# Designing a minibinder for ribosomal protein uL29

The target is bacterial uL29, a protein of the large ribosomal subunit.

Target sequence: MTMDAKELRALSPEELREKHRQSKEELFNLRFQSAVGQLTNTSRIREVKRTIARILTVLRDKETGEVAAGVRR

Starting binder, an 88-residue minibinder: DDDDDDDDDEVLDDNIDALAKSRVSPEGIADKLFDDGVAPEETLEELYRLQRLIDRRLRRRGTERTRRAARFLDRIIIRLEERYRRDQ

Predicted structure:
Amino acid sequence: MTMDAKELRALSPEELREKHRQSKEELFNLRFQSAVGQLTNTSRIREVKRTIARILTVLRDKETGEVAAGVRR
Amino acid sequence: DDDDDDDDDEVLDDNIDALAKSRVSPEGIADKLFDDGVAPEETLEELYRLQRLIDRRLRRRGTERTRRAARFLDRIIIRLEERYRRDQ
């Protein structure tokens, strides 16, 4: 099940990094199964790619908010 | 990054089966992975990780299916590395 942006924003940066790692692993496995001809569900591949992009955006937003509050980087 | 046990045995089993039963050539698979919009270096990192997992499986339980999968994967990696070098 894919989390939406609101749910992702509720996670800590540590939880987001773990979710990112898990999502990259899932994406690879889906891509691999598709390449060998056993999976053709491009909808799921697209969903996981979107989830990864949202995770990275939320992580960057949390880091940027920290910078704006006077914390370098 | 976490412990090294085989928590994803089901996923690894699926990948070994796919490699061992593939009707698509290793070169065809590499070309699809190169062309699917993910950076080739990320794809190579994941393929090397899969290779390490399969190697670990071979040391635990070396089946002919697993050996066939390992040889097939090596050819995929070689082709993708070749494509990546040319794209440089």

The site is mostly helical, covering target residues K24, E25, F28, N29, R31 to V36 and K49, plus loop residues G37 and Q38. All structures and binding effects here are computed, not measured. Each design makes swaps in the binder and is compared with the baseline, the best design so far.

## Design 1

Problem: What follows from E to V at position 46 and L to V at position 47?

Solution: Predicted affinity falls sharply. Both original residues, in the binder's third helix, lie against target F28, and the variant cannot be placed reliably. Valine is short and a poor helix former, which may weaken this surface.

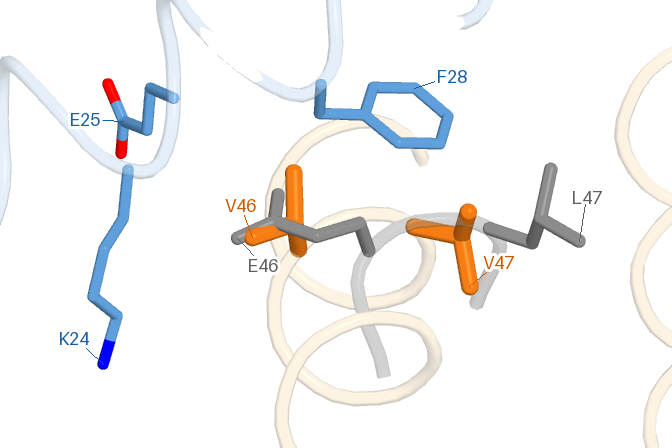
Swaps at 46 and 47 near target K24, E25 and F28, with old side chains gray, new ones orange and target residues blue. In every panel, a dashed line is a polar contact in that particular model; some don't hold up in repeat predictions, and the text doesn't count them.

## Design 2

Problem: How does K to E at position 32 fare with E to F at position 46?

Solution: The design ranks far worse. Binder K32, in the second helix, originally touches target A35, and binder E46 touches target F28. With no dependable binding pose, charge reversal and added bulk cannot be told apart as causes.

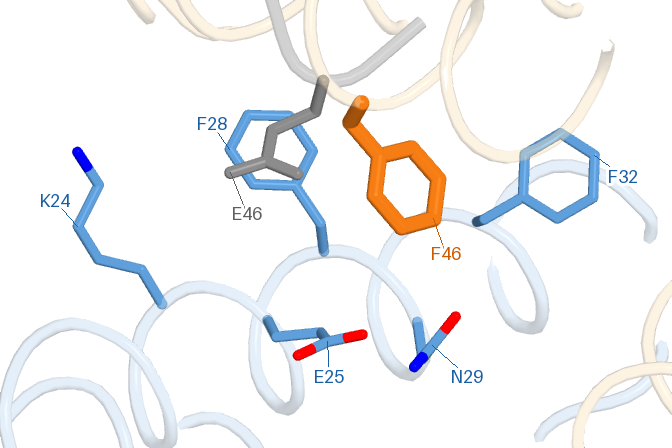
E to F at 46, near target K24, E25, F28, N29 and F32.

## Design 3

Problem: What about D to L at position 14 and D to Q at position 36?

Solution: The modelled interface deteriorates greatly. Position 14 only grazes target Q33, before and after. Binder loop residue D36 forms a salt bridge with target R31 and a backbone hydrogen bond to target K49. Uncharged glutamine still touches the arginine but loses both bonds, a likely cause.

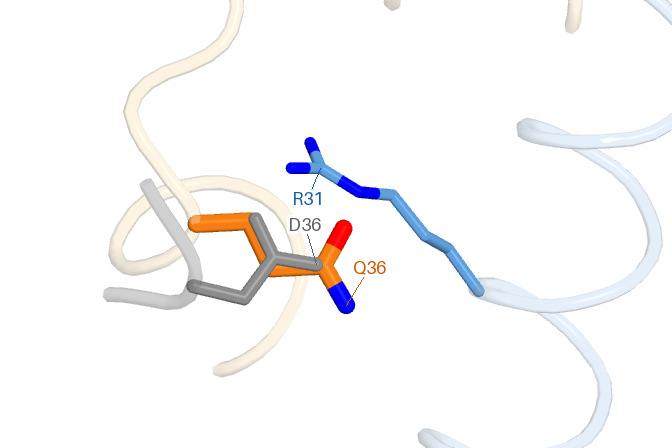
D to Q at 36, beside target R31.

## Design 4

Problem: What comes of I to R at position 29 and E to K at position 46?

Solution: The pair scores far below the baseline, with an uncertain pose. Binder I29 normally covers target A35 and V36, a nonpolar patch that probably suits arginine poorly. The lysine beside target F28 could also contribute.

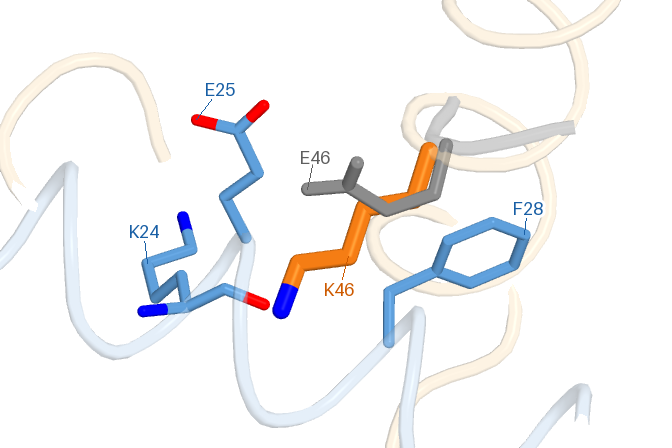
E to K at 46, overlaid on the earlier pose, near target K24, E25 and F28.

## Design 5

Problem: What is the effect of N to W at position 15 and L to I at position 47?

Solution: The pair is predicted to be neutral. In the binder's first helix, tryptophan trades hydrogen bonds with target N29 and Q33 for packing across target F28, N29 and F32. Isoleucine keeps the target F28 contact. Binder V11, A18 and L50 lose contacts, perhaps cancelling any gain.

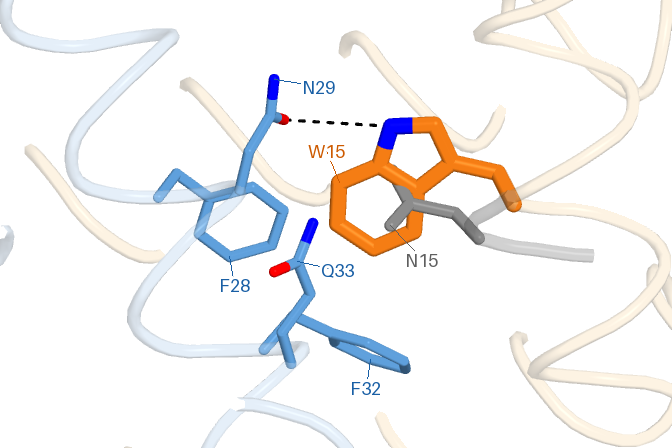
N to W at 15, near target F28, N29, F32 and Q33.

## Design 6

Problem: How do A to V at position 18 and V to I at position 24 compare?

Solution: Predicted affinity falls. Binder V18 reaches target F32 as well as V36, and the new loop isoleucine settles against target V36. However, binder N15 loses its target F32 contact and Q33 hydrogen bond, so the added bulk may displace the first helix.

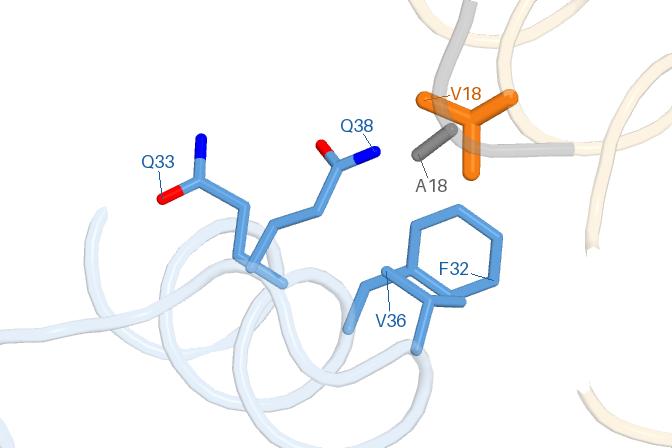
A to V at 18, near target F32, Q33, V36 and Q38.

## Design 7

Problem: What happens with D to R at position 8 and E to K at position 46?

Solution: The ranking hardly moves. Binder R8 replaces a repulsion with a salt bridge to target E25, but binder N15 loses its hydrogen bond to target N29. The lysine still touches target F28, and its tolerance here points toward position 29 as the trouble in design 4.

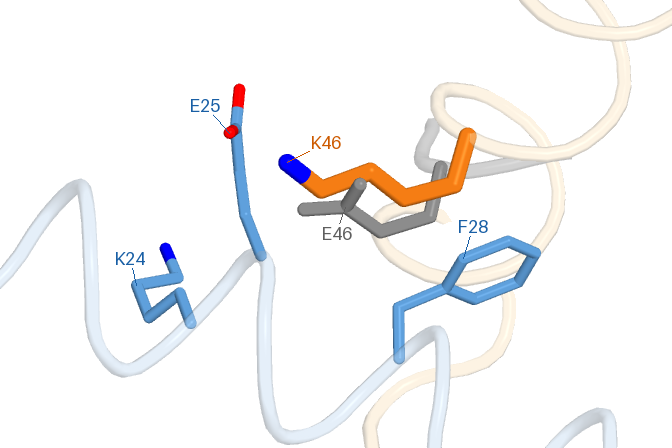
E to K at 46, near target K24, E25 and F28.

## Design 8

Problem: What about I to L at position 29 and L to E at position 33?

Solution: The design ranks far worse and has no trustworthy pose. Binder L33 normally rests on target R31 and A35, next to binder I29. Burying a charge there seems costlier than exchanging isoleucine for leucine, though neither swap is tested alone.

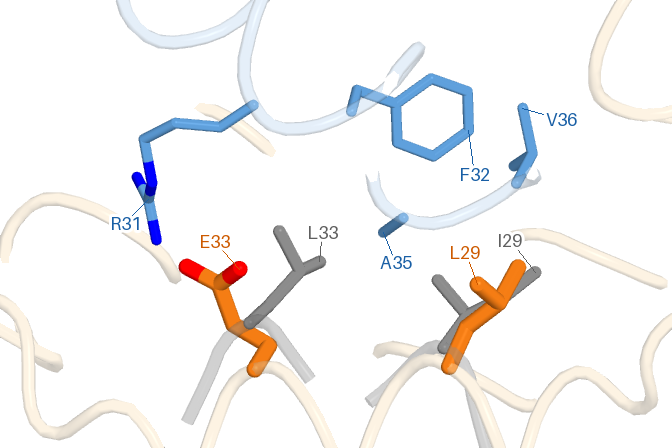
Swaps at 29 and 33, overlaid on the earlier pose, near target R31, F32, A35 and V36.

## Design 9

Problem: What follows from N to Y at position 15 and A to W at position 18?

Solution: Predicted affinity rises, and this becomes the baseline. Tyrosine spreads over target F28, N29 and F32 while keeping a hydrogen bond to N29, which tryptophan lacked in design 5. Where alanine touched only target V36, binder W18 also reaches target F32, Q33 and Q38. Broad aromatic coverage probably helps, but the swaps share the credit.

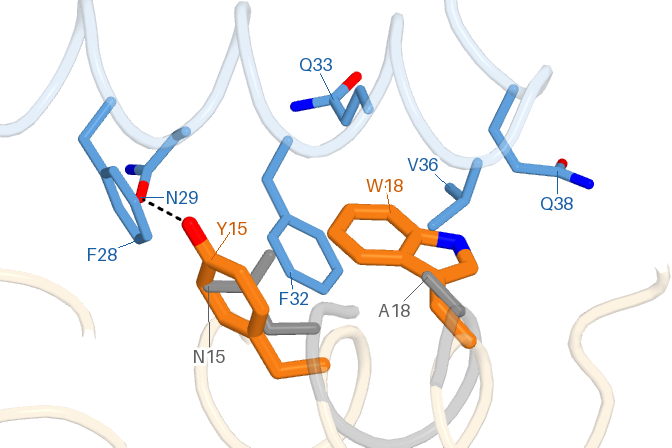
Swaps at 15 and 18, near target F28, N29, F32, Q33, V36 and Q38.

## Design 10

Problem: How does D to M at position 7 fare with K to R at position 32?

Solution: It scores above the baseline, and both swaps are carried forward. Position 7 makes no lasting target contact either way. Arginine, like lysine, touches target A35 and hydrogen bonds to its backbone. The contacts do not explain the gain.

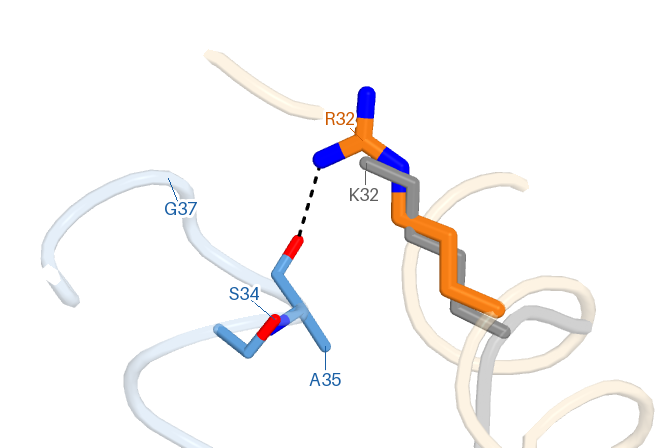
K to R at 32, near target S34, A35 and G37.

## Design 11

Problem: What comes of L to A at position 19 and V to T at position 38?

Solution: The pair is predicted to be strongly deleterious. Alanine gives up leucine's contact with target F32, and binder Y15 loses its hold on target N29. The loop threonine adds a hydrogen bond to target R31, so the missing leucine is the likelier cause.

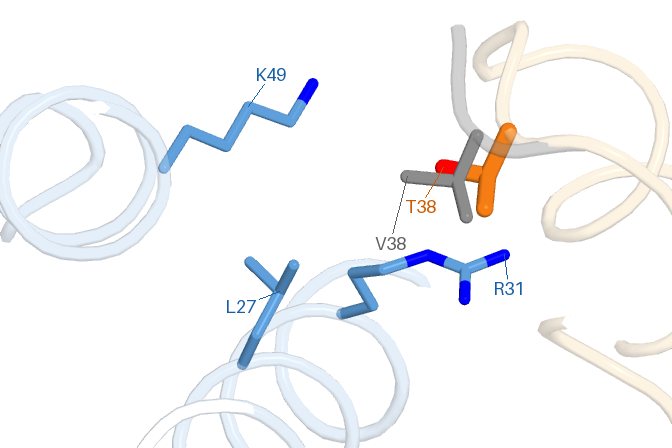
V to T at 38, near target L27, R31 and K49.

## Design 12

Problem: What is the effect of E to P at position 46 and I to M at position 76?

Solution: The modelled interface deteriorates. Proline still touches target F28, and methionine reaches target F32 from the fourth helix. Yet binder L33 loses its backbone hydrogen bond to target R31, and binder V24 leaves target V36. Proline may distort the third helix and shift the fit.

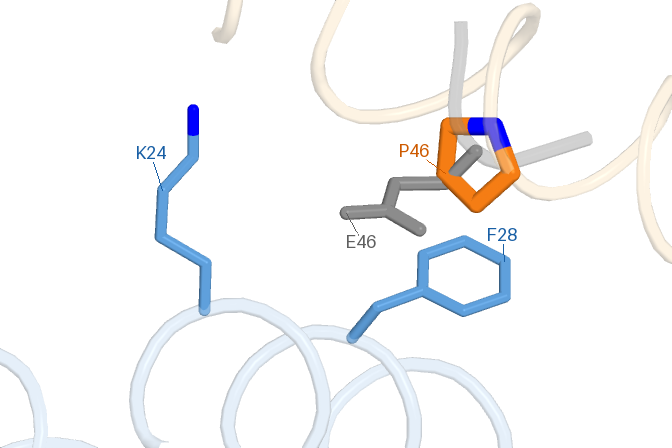
E to P at 46, near target K24 and F28.

## Design 13

Problem: What happens with L to N at both positions 33 and 47?

Solution: Predicted affinity drops steeply, and no reliable pose emerges. The leucines cover target R31, A35 and F28. Small, polar asparagines probably cannot replace that nonpolar surface.

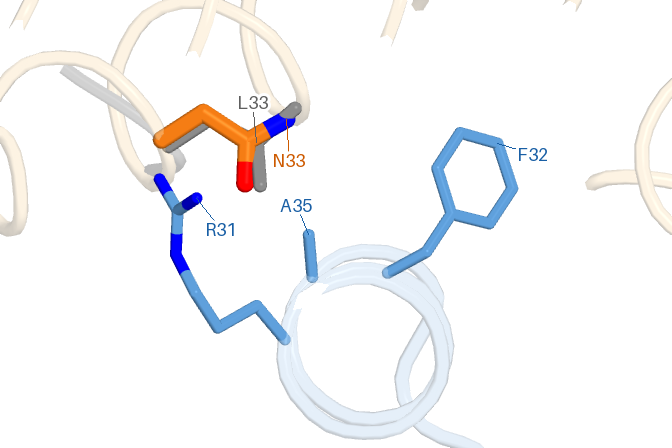
L to N at 33, overlaid on the earlier pose, near target R31, F32 and A35.

## Design 14

Problem: What about D to N at position 13 and I to V at position 77?

Solution: The design ranks level with the baseline. These positions, in the first and fourth helices, have no persistent target contact before or after their conservative swaps.

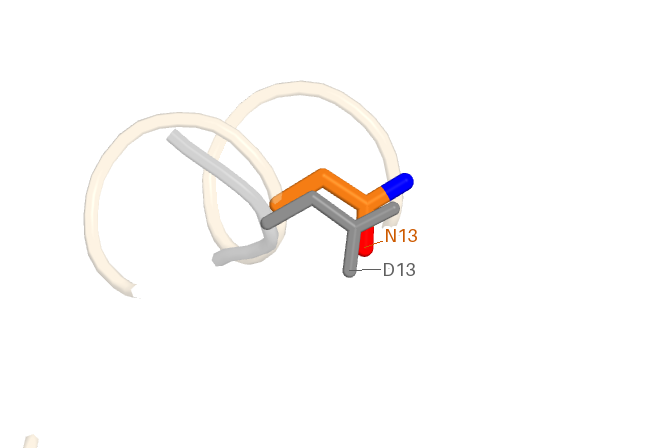
D to N at 13, with no target residue close enough to draw.

## Design 15

Problem: How does D to N at position 55 fare with I to V at position 77?

Solution: Predicted affinity is essentially unchanged. Position 55, in the third helix, also stays clear of the target, so its charge seems to matter little.

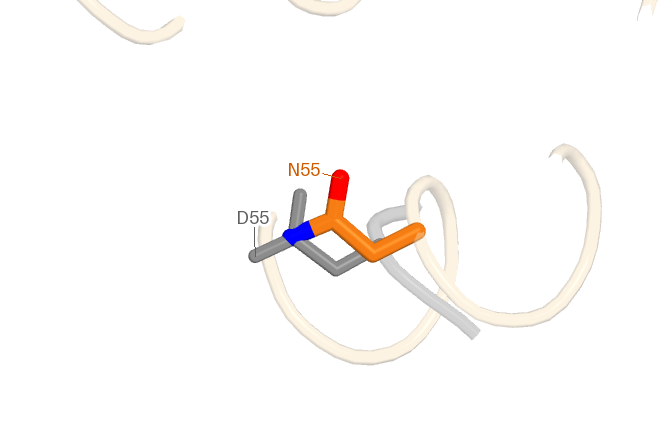
D to N at 55, with no target residue close enough to draw.

## Design 16

Problem: What follows from V to T at position 38 and I to E at position 78?

Solution: The swaps are predicted to be neutral. Threonine again hydrogen bonds to target R31, while binder D36 loses its packing there. Position 78 remains off the interface. This tolerance of threonine further implicates the loss of binder L19 in design 11.

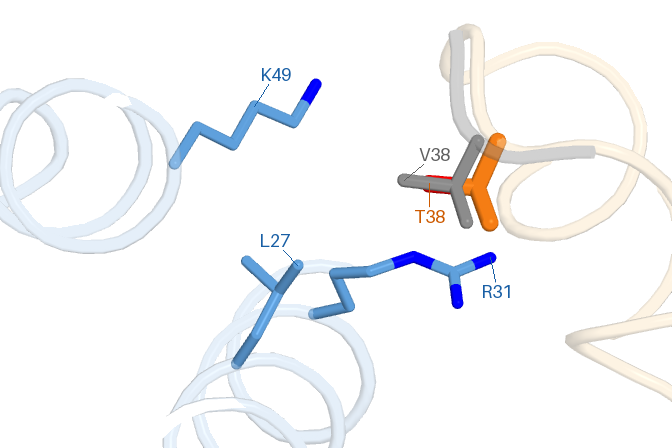
V to T at 38, near target L27, R31 and K49.

## Design 17

Problem: What comes of V to T at position 38 and L to F at position 47?

Solution: The design scores below the baseline. Threonine makes the same trade at target R31, making phenylalanine the main suspect. It touches target F32 as well as F28, but may be too bulky for the space.

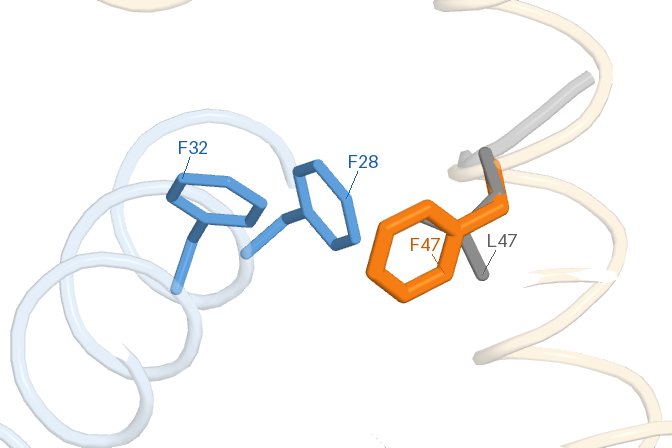
L to F at 47, beside target F28 and F32.

## Design 18

Problem: How do D to Q at position 36 and L to V at position 47 compare?

Solution: Predicted affinity falls. Glutamine hydrogen bonds to target R31, including its backbone, but forfeits the salt bridge and the bond to target K49. Valine still touches target F28. As in design 3, the missing charge may matter, though valine could contribute.

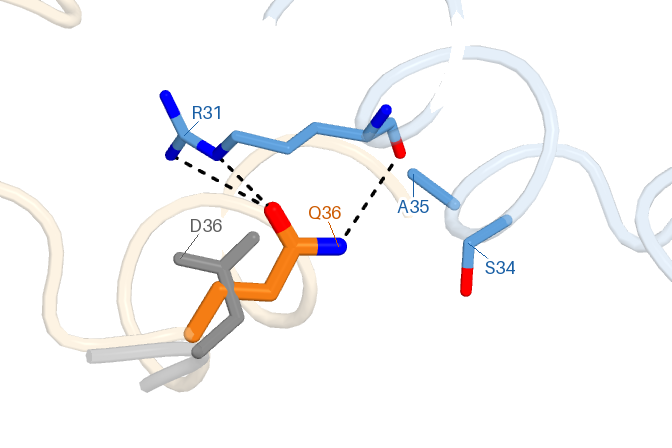
D to Q at 36, near target R31, S34 and A35.

## Design 19

Problem: What happens with L to E at position 19 and L to P at position 50?

Solution: The design ranks far worse. Position 19 loses target F32, position 50 loses its faint contact with the same ring, and binder Y15 leaves target F28 and N29. Losing L19 probably hurts again, and proline may disrupt the third helix.

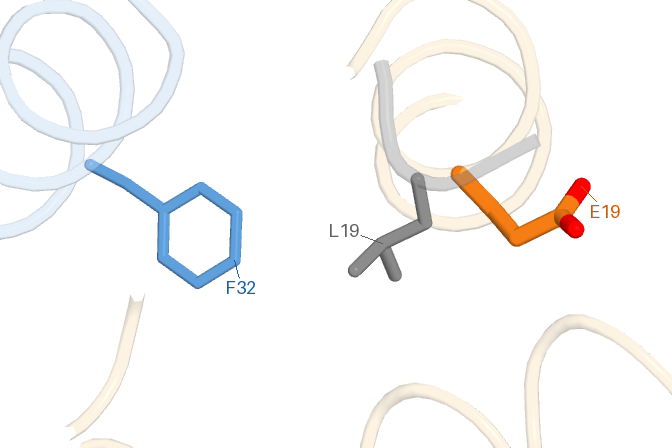
L to E at 19, near target F32.

## What the target wants

Design 10 is the best overall and ranks better than the start. Its interface is confidently predicted, and it carries binder M7, Y15, W18 and R32.

Final sequence: DDDDDDMDDEVLDDYIDWLAKSRVSPEGIADRLFDDGVAPEETLEELYRLQRLIDRRLRRRGTERTRRAARFLDRIIIRLEERYRRDQ

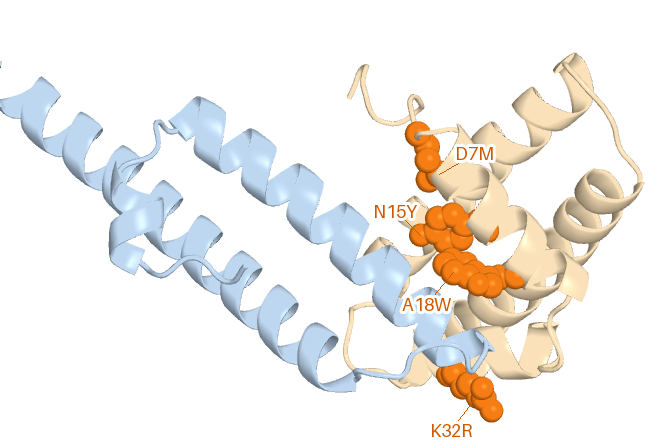
The final complex, with the target pale blue, the binder pale orange and side chains that differ from the start as orange spheres.

The predictions favor nonpolar cover for target F28, F32, A35 and V36. On the binder, that means tyrosine at 15, which also hydrogen bonds to target N29, paired with tryptophan at 18, and medium aliphatic side chains at 19, 29, 33 and 47. Around target R31, they favor aspartate at 36, with binder T43 hydrogen bonding and valine or threonine at 38. Arginine at 32 suits the backbone of target A35, although its own benefit is not isolated.

Judging from paired swaps, the predictions disfavor polar or charged replacements at the aliphatic positions, a smaller side chain at 19, valine or phenylalanine at 47, an uncharged residue at 36 and proline in the third helix. An added salt bridge or hydrogen bond does not reliably raise predicted affinity when neighboring contacts are lost.